# Substitutions in a nanobody against a Mycoplasmoides Impact protein

The target was the Impact N-terminal domain-containing protein from Mycoplasmoides.

Target sequence: MVELYFKNSRFIGIAHQISSKQELKLLTEQLRKQYKKATHICYGYLFKDNGIETAGFSDDNEPKNTAGKPIYDLLRIKRLYGYVVFVIRFFGGIKLGTGGLIKAYRKTASATIDLIFASTF

Starting nanobody, numbered sequentially along the chain: EVQLVESGGGVVQPGGSLRLSCAASGFTYDIPFVYWYRQAAGIERELIASIDGDGNTVYVDSVKGRFTISRDNSENTMYLQMNSLRAEDTGLYYCATDDLRGRGFLLVWGQGTLVTVSS

Folding the sequences together gives this model.
């Protein structure tokens, strides 16, 4: 688990291996029950389902392309297949703006992906 | 050393019930999540149910209402009660949990217990 702070907002990075969208749905639902006070549960994913590339993201009511998109872009750049990366935000009372949100989600996701590579290699 | 050991698998007729157990040992921390996976022949392992440290449960639609995941923290044992079993439930059943000892987002896996639903 990765934990970073930006202007009093708490960002938690979590990753999980996945091979289906049904698995993604179950994991997202479990995280919503576990992190009831989270303001946003954002994610990016990139995996193969029976040889077919399945990819996407969710900004979870953050401004469009400020949260899930940065996470997903990192999965593409790093060519990390078979994972979903979640970044869970607890709003800290201070707005970050569009640029600040992109940076926070990108940095949290990058640290999360670095832990995957450290564990795998 | 951390271990998960599944038991309780067997052969059962359609409509029958089984209770799977997952015994945890060697963990020096509270287990945050327990996952149950199953794997039918020729198919990738699928996540079917999970339970967190507070007892919140989530199920996939294909088992919802038939399977119940639970945990007994006093015995470090997790359970999957399977009712109204169908032929499509046949497969190897694995429990898994997060490895919090250090290096990232790895799972600890059991060896699996075989469930066969046949007439």
């Amino acid at each position: 688990m990765v934990e970073l702070y930006f202007k009093n907002s708490r960002f938690i990075g979590i990753a999980h291996q996945i091979s289906s969208k049904q698995e993604l749905k179950l994991l997202t639902e479990q995280l919503r029950k576990q992190y009831k006070k989270a303001t946003h549960i954002c994610y990016g994913y990139l995996f193969k389902d029976n040889g077919i590339e399945t990819a996407g993201f969710s900004d979870d009511n953050e401004p469009k392309n400020t949260a899930g998109k940065p996470i997903y872009d990192l999965l593409r750049i790093k060519r990390l297949y078979g994972y979903v990366v979640f970044v869970i935000r607890f709003f800290g009372g201070i707005k970050l703006g569009t640029g600040g949100l992109i940076k926070a989600y990108r940095k949290t996701a990058s640290a999360t992906i670095d832990l995957i590579f450290a564990s795998t290699f | 050393e951390v271990q998960l050991v599944e038991s309780g698998g067997g052969v059962v007729q359609p409509g029958g019930s089984l209770r799977l157990s997952c015994a945890a040992s060697g963990f020096t921390y509270d287990i945050p999540f327990v996952y149950w996976y199953r794997q039918a022949a020729g198919i990738e392992r699928e996540l079917i149910a999970s339970i967190d440290g507070d007892g919140n449960t989530v199920y996939v639609d294909s088992v919802k209402g038939r399977f119940t995941i639970s945990r007994d923290n006093s015995e470090n044992t997790m359970y999957l009660q399977m009712n109204s079993l169908r032929a499509e439930d046949t497969g190897l059943y694995y429990c898994a949990t997060d490895d919090l000892r250090g290096r990232g987002f790895l799972l600890v896996w059991g060896q699996g217990t075989l469930v066969t639903v046949s007439s």

All structures and binding changes described here were computed predictions, not measurements.

## Design 1: D52T and N56S

With D52T and N56S in the binder's CDR2, the predicted interface was far worse than that of the starting baseline. D52 had hydrogen-bonded to target Q30 and rested against Q34, while N56 had lain against target K33. The variant could not be placed reliably on the target. Shortening both side chains may have broken those contacts, but neither substitution could be blamed individually.

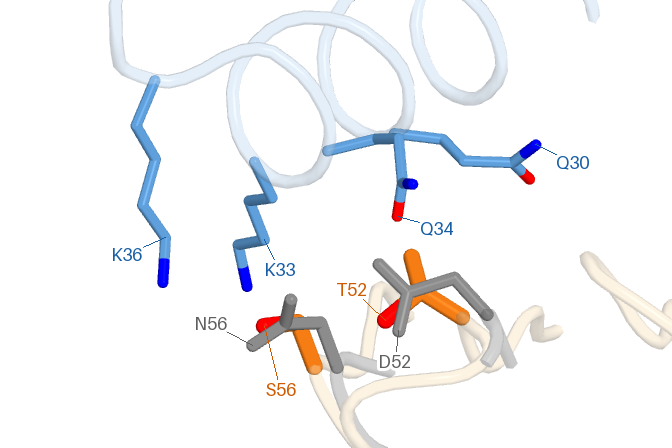
Binder D52T and N56S, with old side chains in gray, new ones in orange, and target Q30, K33, Q34 and K36 in blue. In every panel, a dashed line is a polar contact in that particular model; the description keeps to bonds found in a majority of the models.

## Design 2: S50Y and R103L

S50Y in CDR2 and R103L in CDR3 gave a much poorer predicted binder than the baseline. S50 had hydrogen-bonded to target Q30, and R103 had met target S119 through packing and backbone hydrogen bonds. No dependable binding mode emerged. Tyrosine may have crowded the serine's site, or leucine may have altered the CDR3 loop.

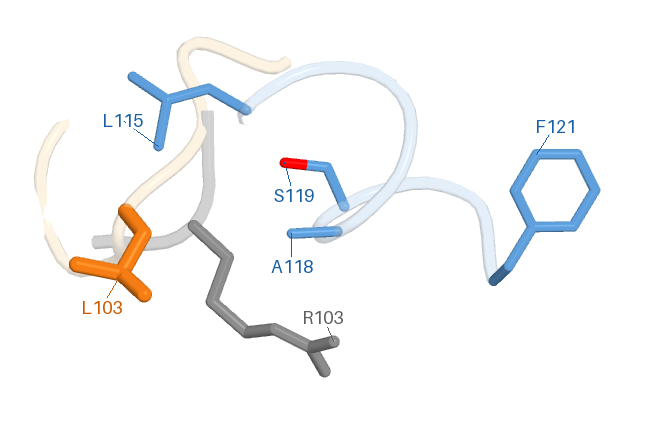
Binder R103L, laid onto the earlier design's pose, near target L115, A118, S119 and F121.

## Design 3: P32E and V58A

P32E in CDR1 and V58A in CDR2 were expected to weaken binding relative to the baseline. P32 had made no consistent contact, whereas V58 had nestled among target helix residues L26, E29, Q30 and K33. Alanine would fill less of that space, although the variant's placement was too uncertain to show this.

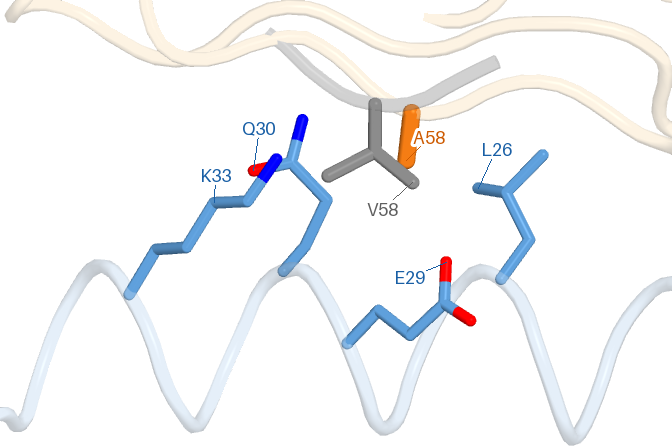
Binder V58A beside target L26, E29, Q30 and K33.

## Design 4: P32E

On its own, P32E was predicted to weaken binding greatly, so V58A was not needed to produce a loss. The complex was poorly defined, and lost contacts offered no explanation, since proline had made no steady ones. One possibility was that the new negative charge was repelled by acidic binder residues such as D52.

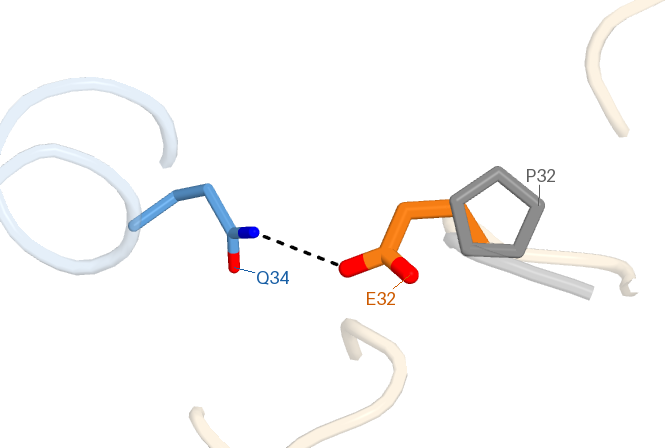
Binder P32E with target Q34.

## Design 5: Y59F

For Y59F in CDR2, the modelled interface was better than the baseline's. The substitution removed only a hydroxyl group, and both rings merely grazed target L26. Elsewhere, binder D61 gained a salt bridge to target K25, while binder R103 stopped packing against target S119. The benefit was therefore probably indirect, perhaps a small shift that brought the charges together. Y59F was carried forward into the baseline.

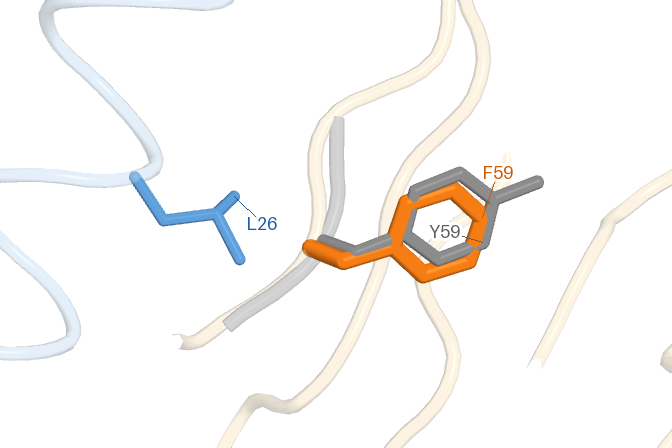
Binder Y59F with target L26.

## Design 6: D52S

D52S made a poorer predicted binder than the new baseline. Aspartate had supplied a hydrogen bond to target Q30 and packing against Q34, but serine only brushed the two glutamines. Serine can also hydrogen-bond to an amide, yet in this loop its shorter side chain apparently fell short.

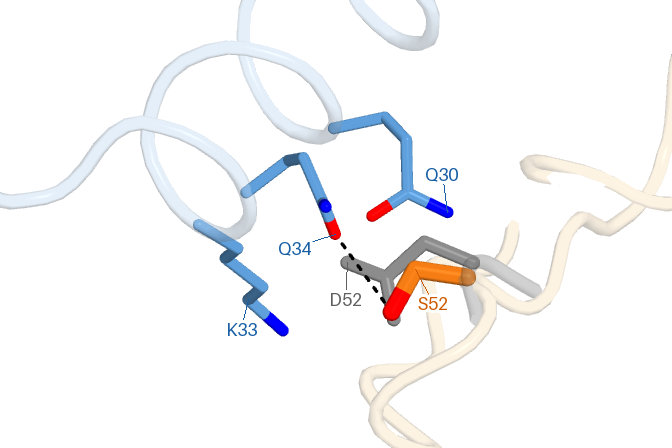
Binder D52S beside target Q30, K33 and Q34.

## Design 7: I51A and L106I

I51A in CDR2 and L106I in CDR3 were expected to weaken binding severely. I51 had scarcely reached target Q30, and L106 had leaned on target S119. The variant had no well-defined position on the target. Alanine may have removed internal support for CDR2, or isoleucine's branching near the backbone may have strained CDR3; the effects were not separated.

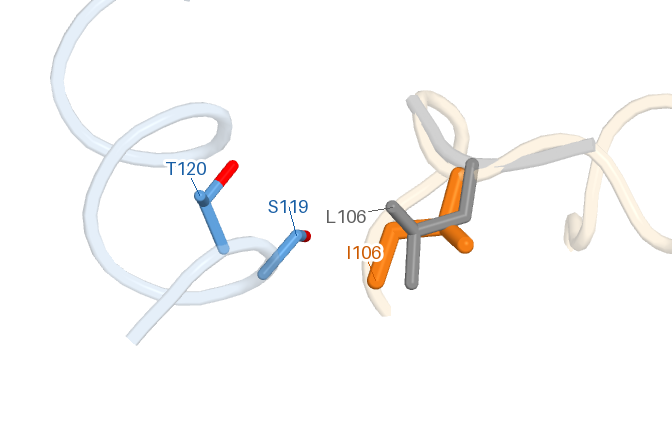
Binder L106I beside target S119 and T120.

## Design 8: P32E

P32E, now added to the baseline containing Y59F, was predicted to weaken binding sharply. As before, proline had no regular partner on the target, and the glutamate variant yielded no trustworthy complex. Y59F had left the binder's charges unchanged, so repulsion remained a plausible but unproven cause.

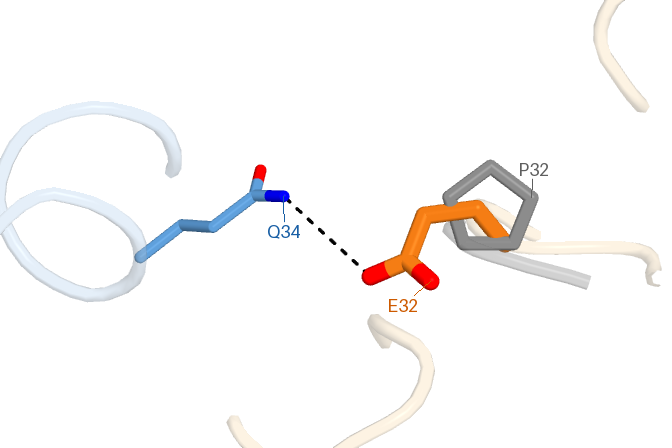
Binder P32E near target Q34.

## Design 9: L107H

With L107H in CDR3, the computed interface was far worse than the baseline's. Leucine had made only glancing contact with target H16, too little to explain the loss, and the variant could not be positioned with confidence. The more polar histidine may have disturbed hydrophobic packing that shaped the loop.

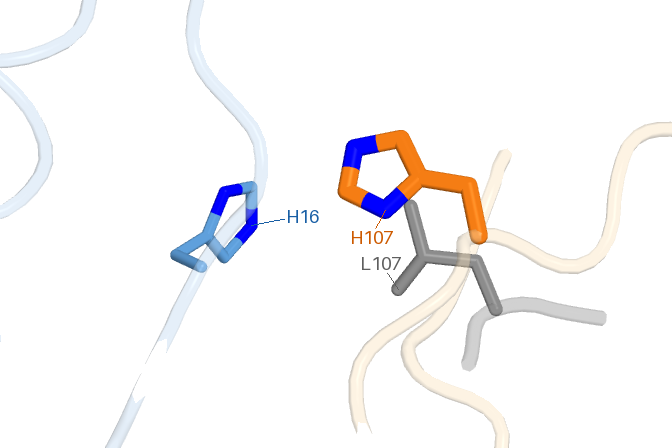
Binder L107H with target H16.

## Design 10: S50I and V58Y

S50I and V58Y together produced a much poorer predicted binder than the baseline. Both original residues had met target Q30, S50 by a hydrogen bond and V58 by packing that extended to target L26, E29 and K33. No reliable arrangement was found. Isoleucine removed a hydroxyl, and either larger side chain could have held CDR2 away from the helix.

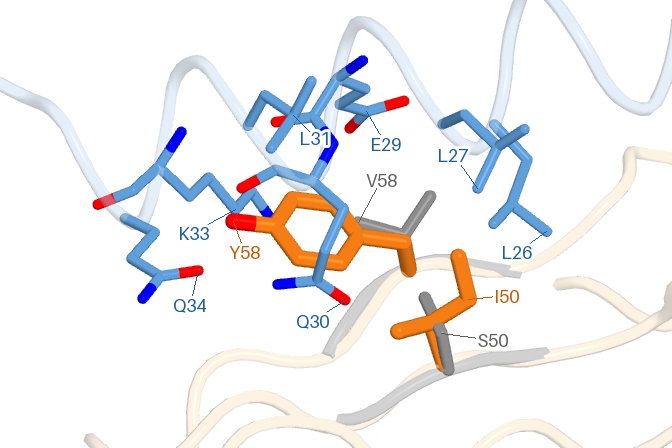
Binder S50I and V58Y, laid onto the earlier design's pose, with target residues including L26, E29, Q30 and K33.

## Design 11: G104L

G104L in CDR3 was expected to weaken binding. Glycine had lightly touched target L115 and S119, and leucine, despite its size, only skimmed S119. Binder L107 gained packing against target H16, which evidently did not compensate. The added hydrophobic side chain seemed to find no pocket and may have displaced the loop.

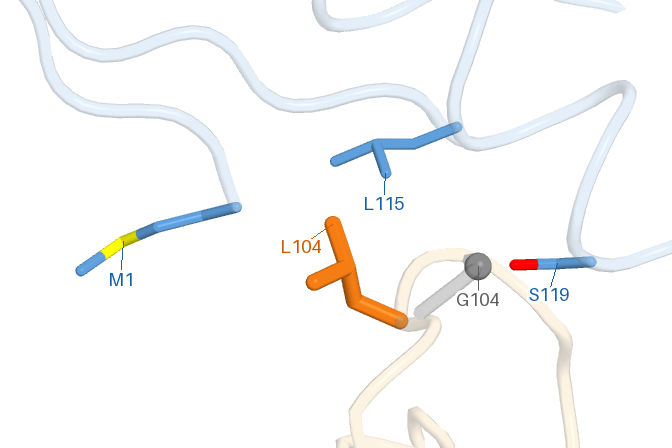
Binder G104L near target M1, L115 and S119.

## Design 12: D52L

D52L was predicted to weaken binding greatly and left the binding mode unresolved. Leucine resembles aspartate in shape, but its side chain cannot form the hydrogen bond to target Q30. The loss exceeded that with serine, suggesting that a position facing target Q30 and Q34 needed a polar group.

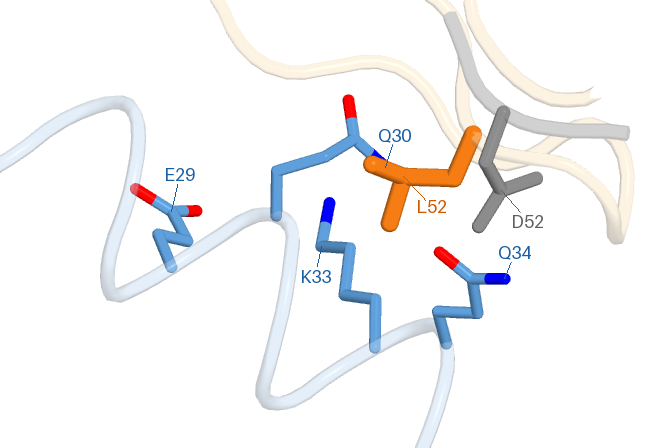
Binder D52L, laid onto the earlier design's pose, beside target E29, Q30, K33 and Q34.

## Design 13: S50H

For S50H, the predicted interface was far worse than the baseline's. Serine had hydrogen-bonded to target Q30, and although histidine can also form such bonds, no convincing complex resulted. Together with the paired substitutions in designs 2 and 10, this suggested that position 50 had room only for a small residue.

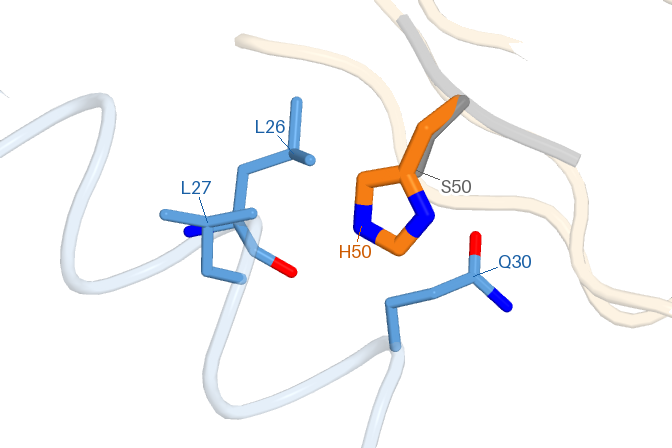
Binder S50H, laid onto the earlier design's pose, beside target L26, L27 and Q30.

## Design 14: Y35Q

Y35Q in the binder's CDR1 gave much poorer predicted binding than the baseline. The tyrosine had lain against H16 on a target strand, and the variant's placement was uncertain. A flexible, polar glutamine probably could not replace the broad, flat surface of the aromatic ring.

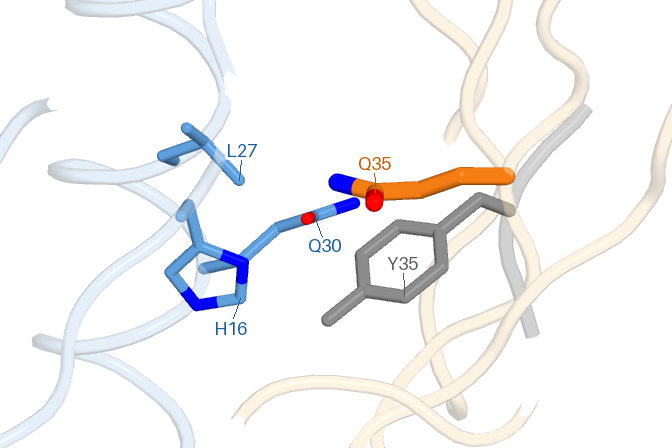
Binder Y35Q with target H16, L27 and Q30.

## Design 15: F33T

F33T in CDR1 was expected to weaken binding. Phenylalanine had covered target Q30 and Q34, whereas threonine reached only Q30. Binder D52 also lost its packing against Q34, although binder V60 gained contact with target L26. The large ring appeared to help hold the Q34 end of the helix against the nanobody.

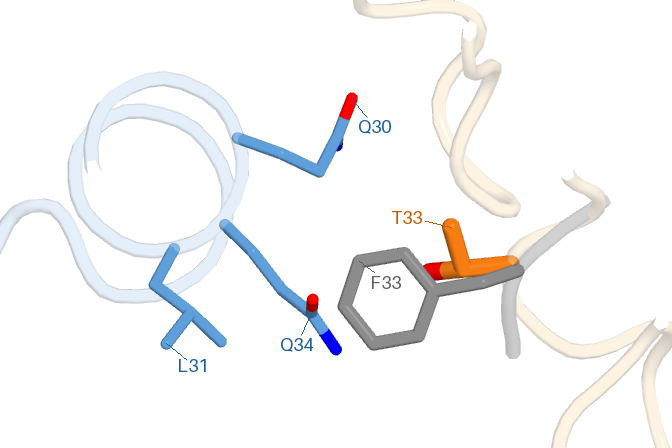
Binder F33T beside target Q30, L31 and Q34.

## Design 16: D52S and G53R

D52S and G53R, neighbors in CDR2, were predicted to strengthen binding. In place of aspartate's hydrogen bond to target Q30 and packing against Q34, serine formed a hydrogen bond to Q34. G53 had lacked a steady contact, and arginine only grazed Q34.

D52S alone had been unfavorable on the same baseline, so G53R made the difference in this pairing. It may have acted indirectly, restricting the backbone so that serine faced Q34 or changing the local charge. Both substitutions joined Y59F in the baseline.

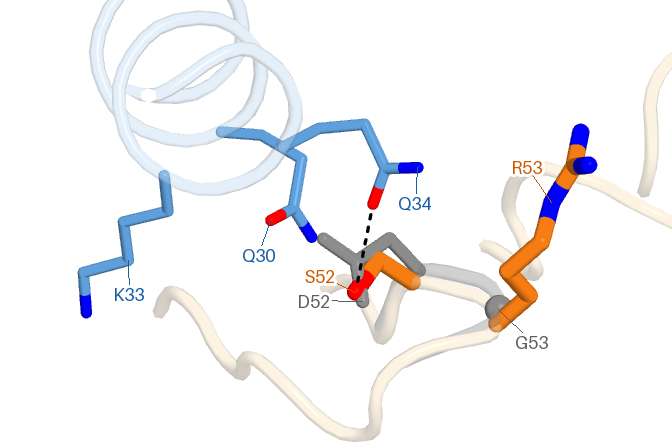
Binder D52S and G53R beside target Q30, K33 and Q34.

## Design 17: P32E

With P32E added to this baseline, the modelled interface improved. Where proline had made no lasting contact, glutamate hydrogen-bonded to target Q34. Binder D54 also gained a hydrogen bond and packing with Q34, and binder Y35 settled against target L27. In exchange, binder L47 lost a backbone hydrogen bond to target E23, and binder R103 lost packing against target L115.

The reversal from design 8 depended on D52S and G53R. Removing one negative charge and adding a positive one plausibly let this region accept a glutamate. P32E was retained in the baseline.

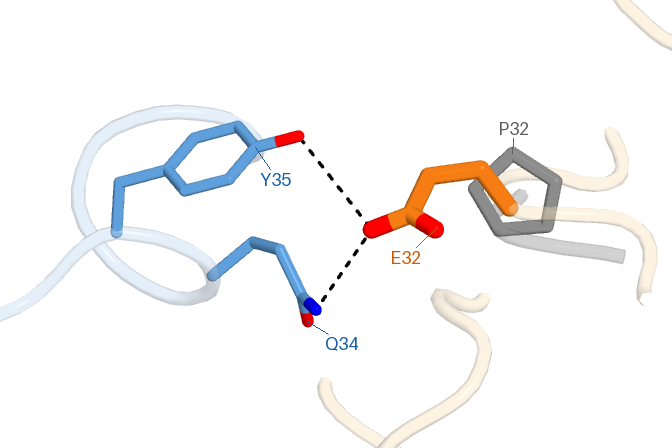
Binder P32E with target residues Q34 and Y35.

## Design 18: G104N

G104N gave a binder predicted to be about on par with the baseline. By this stage, glycine made a backbone hydrogen bond to target S119, whereas asparagine only brushed L115 and S119. The contacts did not explain why losing that bond cost so little, though asparagine adopts glycine-like backbone angles more readily than leucine does. The baseline kept G104.

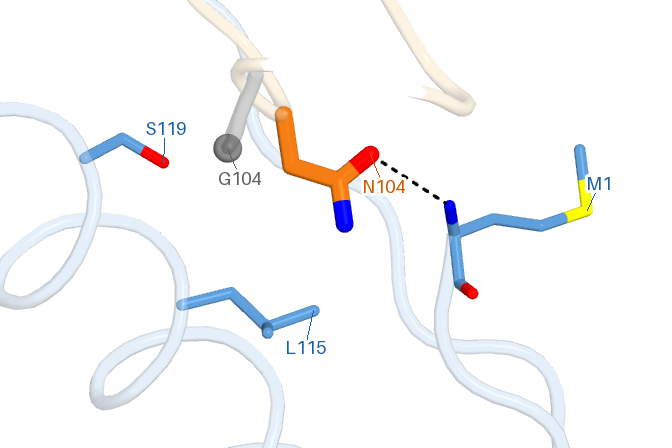
Binder G104N near target M1, L115 and S119.

## Design 19: S52I and D54K

S52I and D54K in CDR2 were expected to weaken binding severely. Both original residues had hydrogen-bonded to target Q34, with D54 also packing against it, and the variant could not be placed reliably. Isoleucine removed a hydroxyl and lysine reversed a charge, so either could have disrupted the network around Q34.

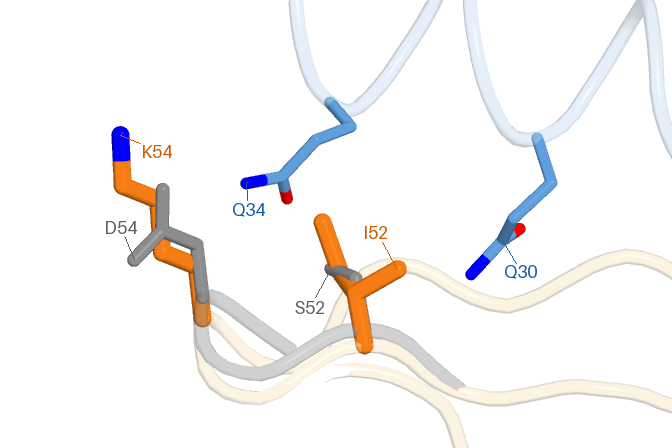
Binder S52I and D54K beside target Q30 and Q34.

## The final design

Design 17 was the best overall, carrying P32E, D52S, G53R and Y59F. Its predicted binding was far better than that of the starting nanobody, and its interface was modelled with confidence.

Final sequence: EVQLVESGGGVVQPGGSLRLSCAASGFTYDIEFVYWYRQAAGIERELIASISRDGNTVFVDSVKGRFTISRDNSENTMYLQMNSLRAEDTGLYYCATDDLRGRGFLLVWGQGTLVTVSS

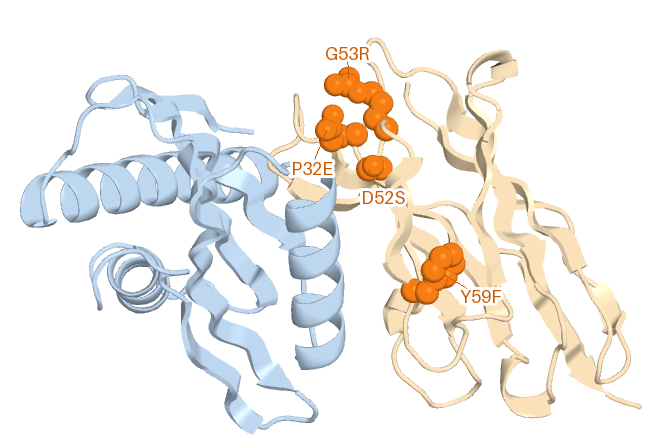
The whole final complex, with the target in pale blue, the binder in pale orange and side chains that differ from the start as orange spheres.

## What the target wanted from a binder

The predictions favored polar partners for target Q30 and Q34. Binder S50 hydrogen-bonded to Q30, while E32, S52, D54 and N56 bonded to Q34. These choices were interdependent: S52 was favored only alongside R53, and E32 only once both were present.

Around this network, the preferred design used aromatic and aliphatic packing. Binder F33 covered target Q30, L31 and Q34, binder Y35 met target H16 and L27, and binder L47, V58 and V60 lined the helix. Phenylalanine was preferred to tyrosine at binder position 59. In CDR3, F105, which was never varied, lay against target M1, I14, A15, T112, L115 and I116. Binder L100 met target M1, binder L107 met target H16, and the backbone at binder R103 and G104 bonded to target S119.

The predictions argued against bulk at binder position 50, hydrophobic side chains at 52, leucine at 104, histidine at 107, and smaller polar replacements for the rings at 33 and 35. They favored keeping the packing surface intact while surrounding target Q34 with hydrogen-bonding groups of compatible charge.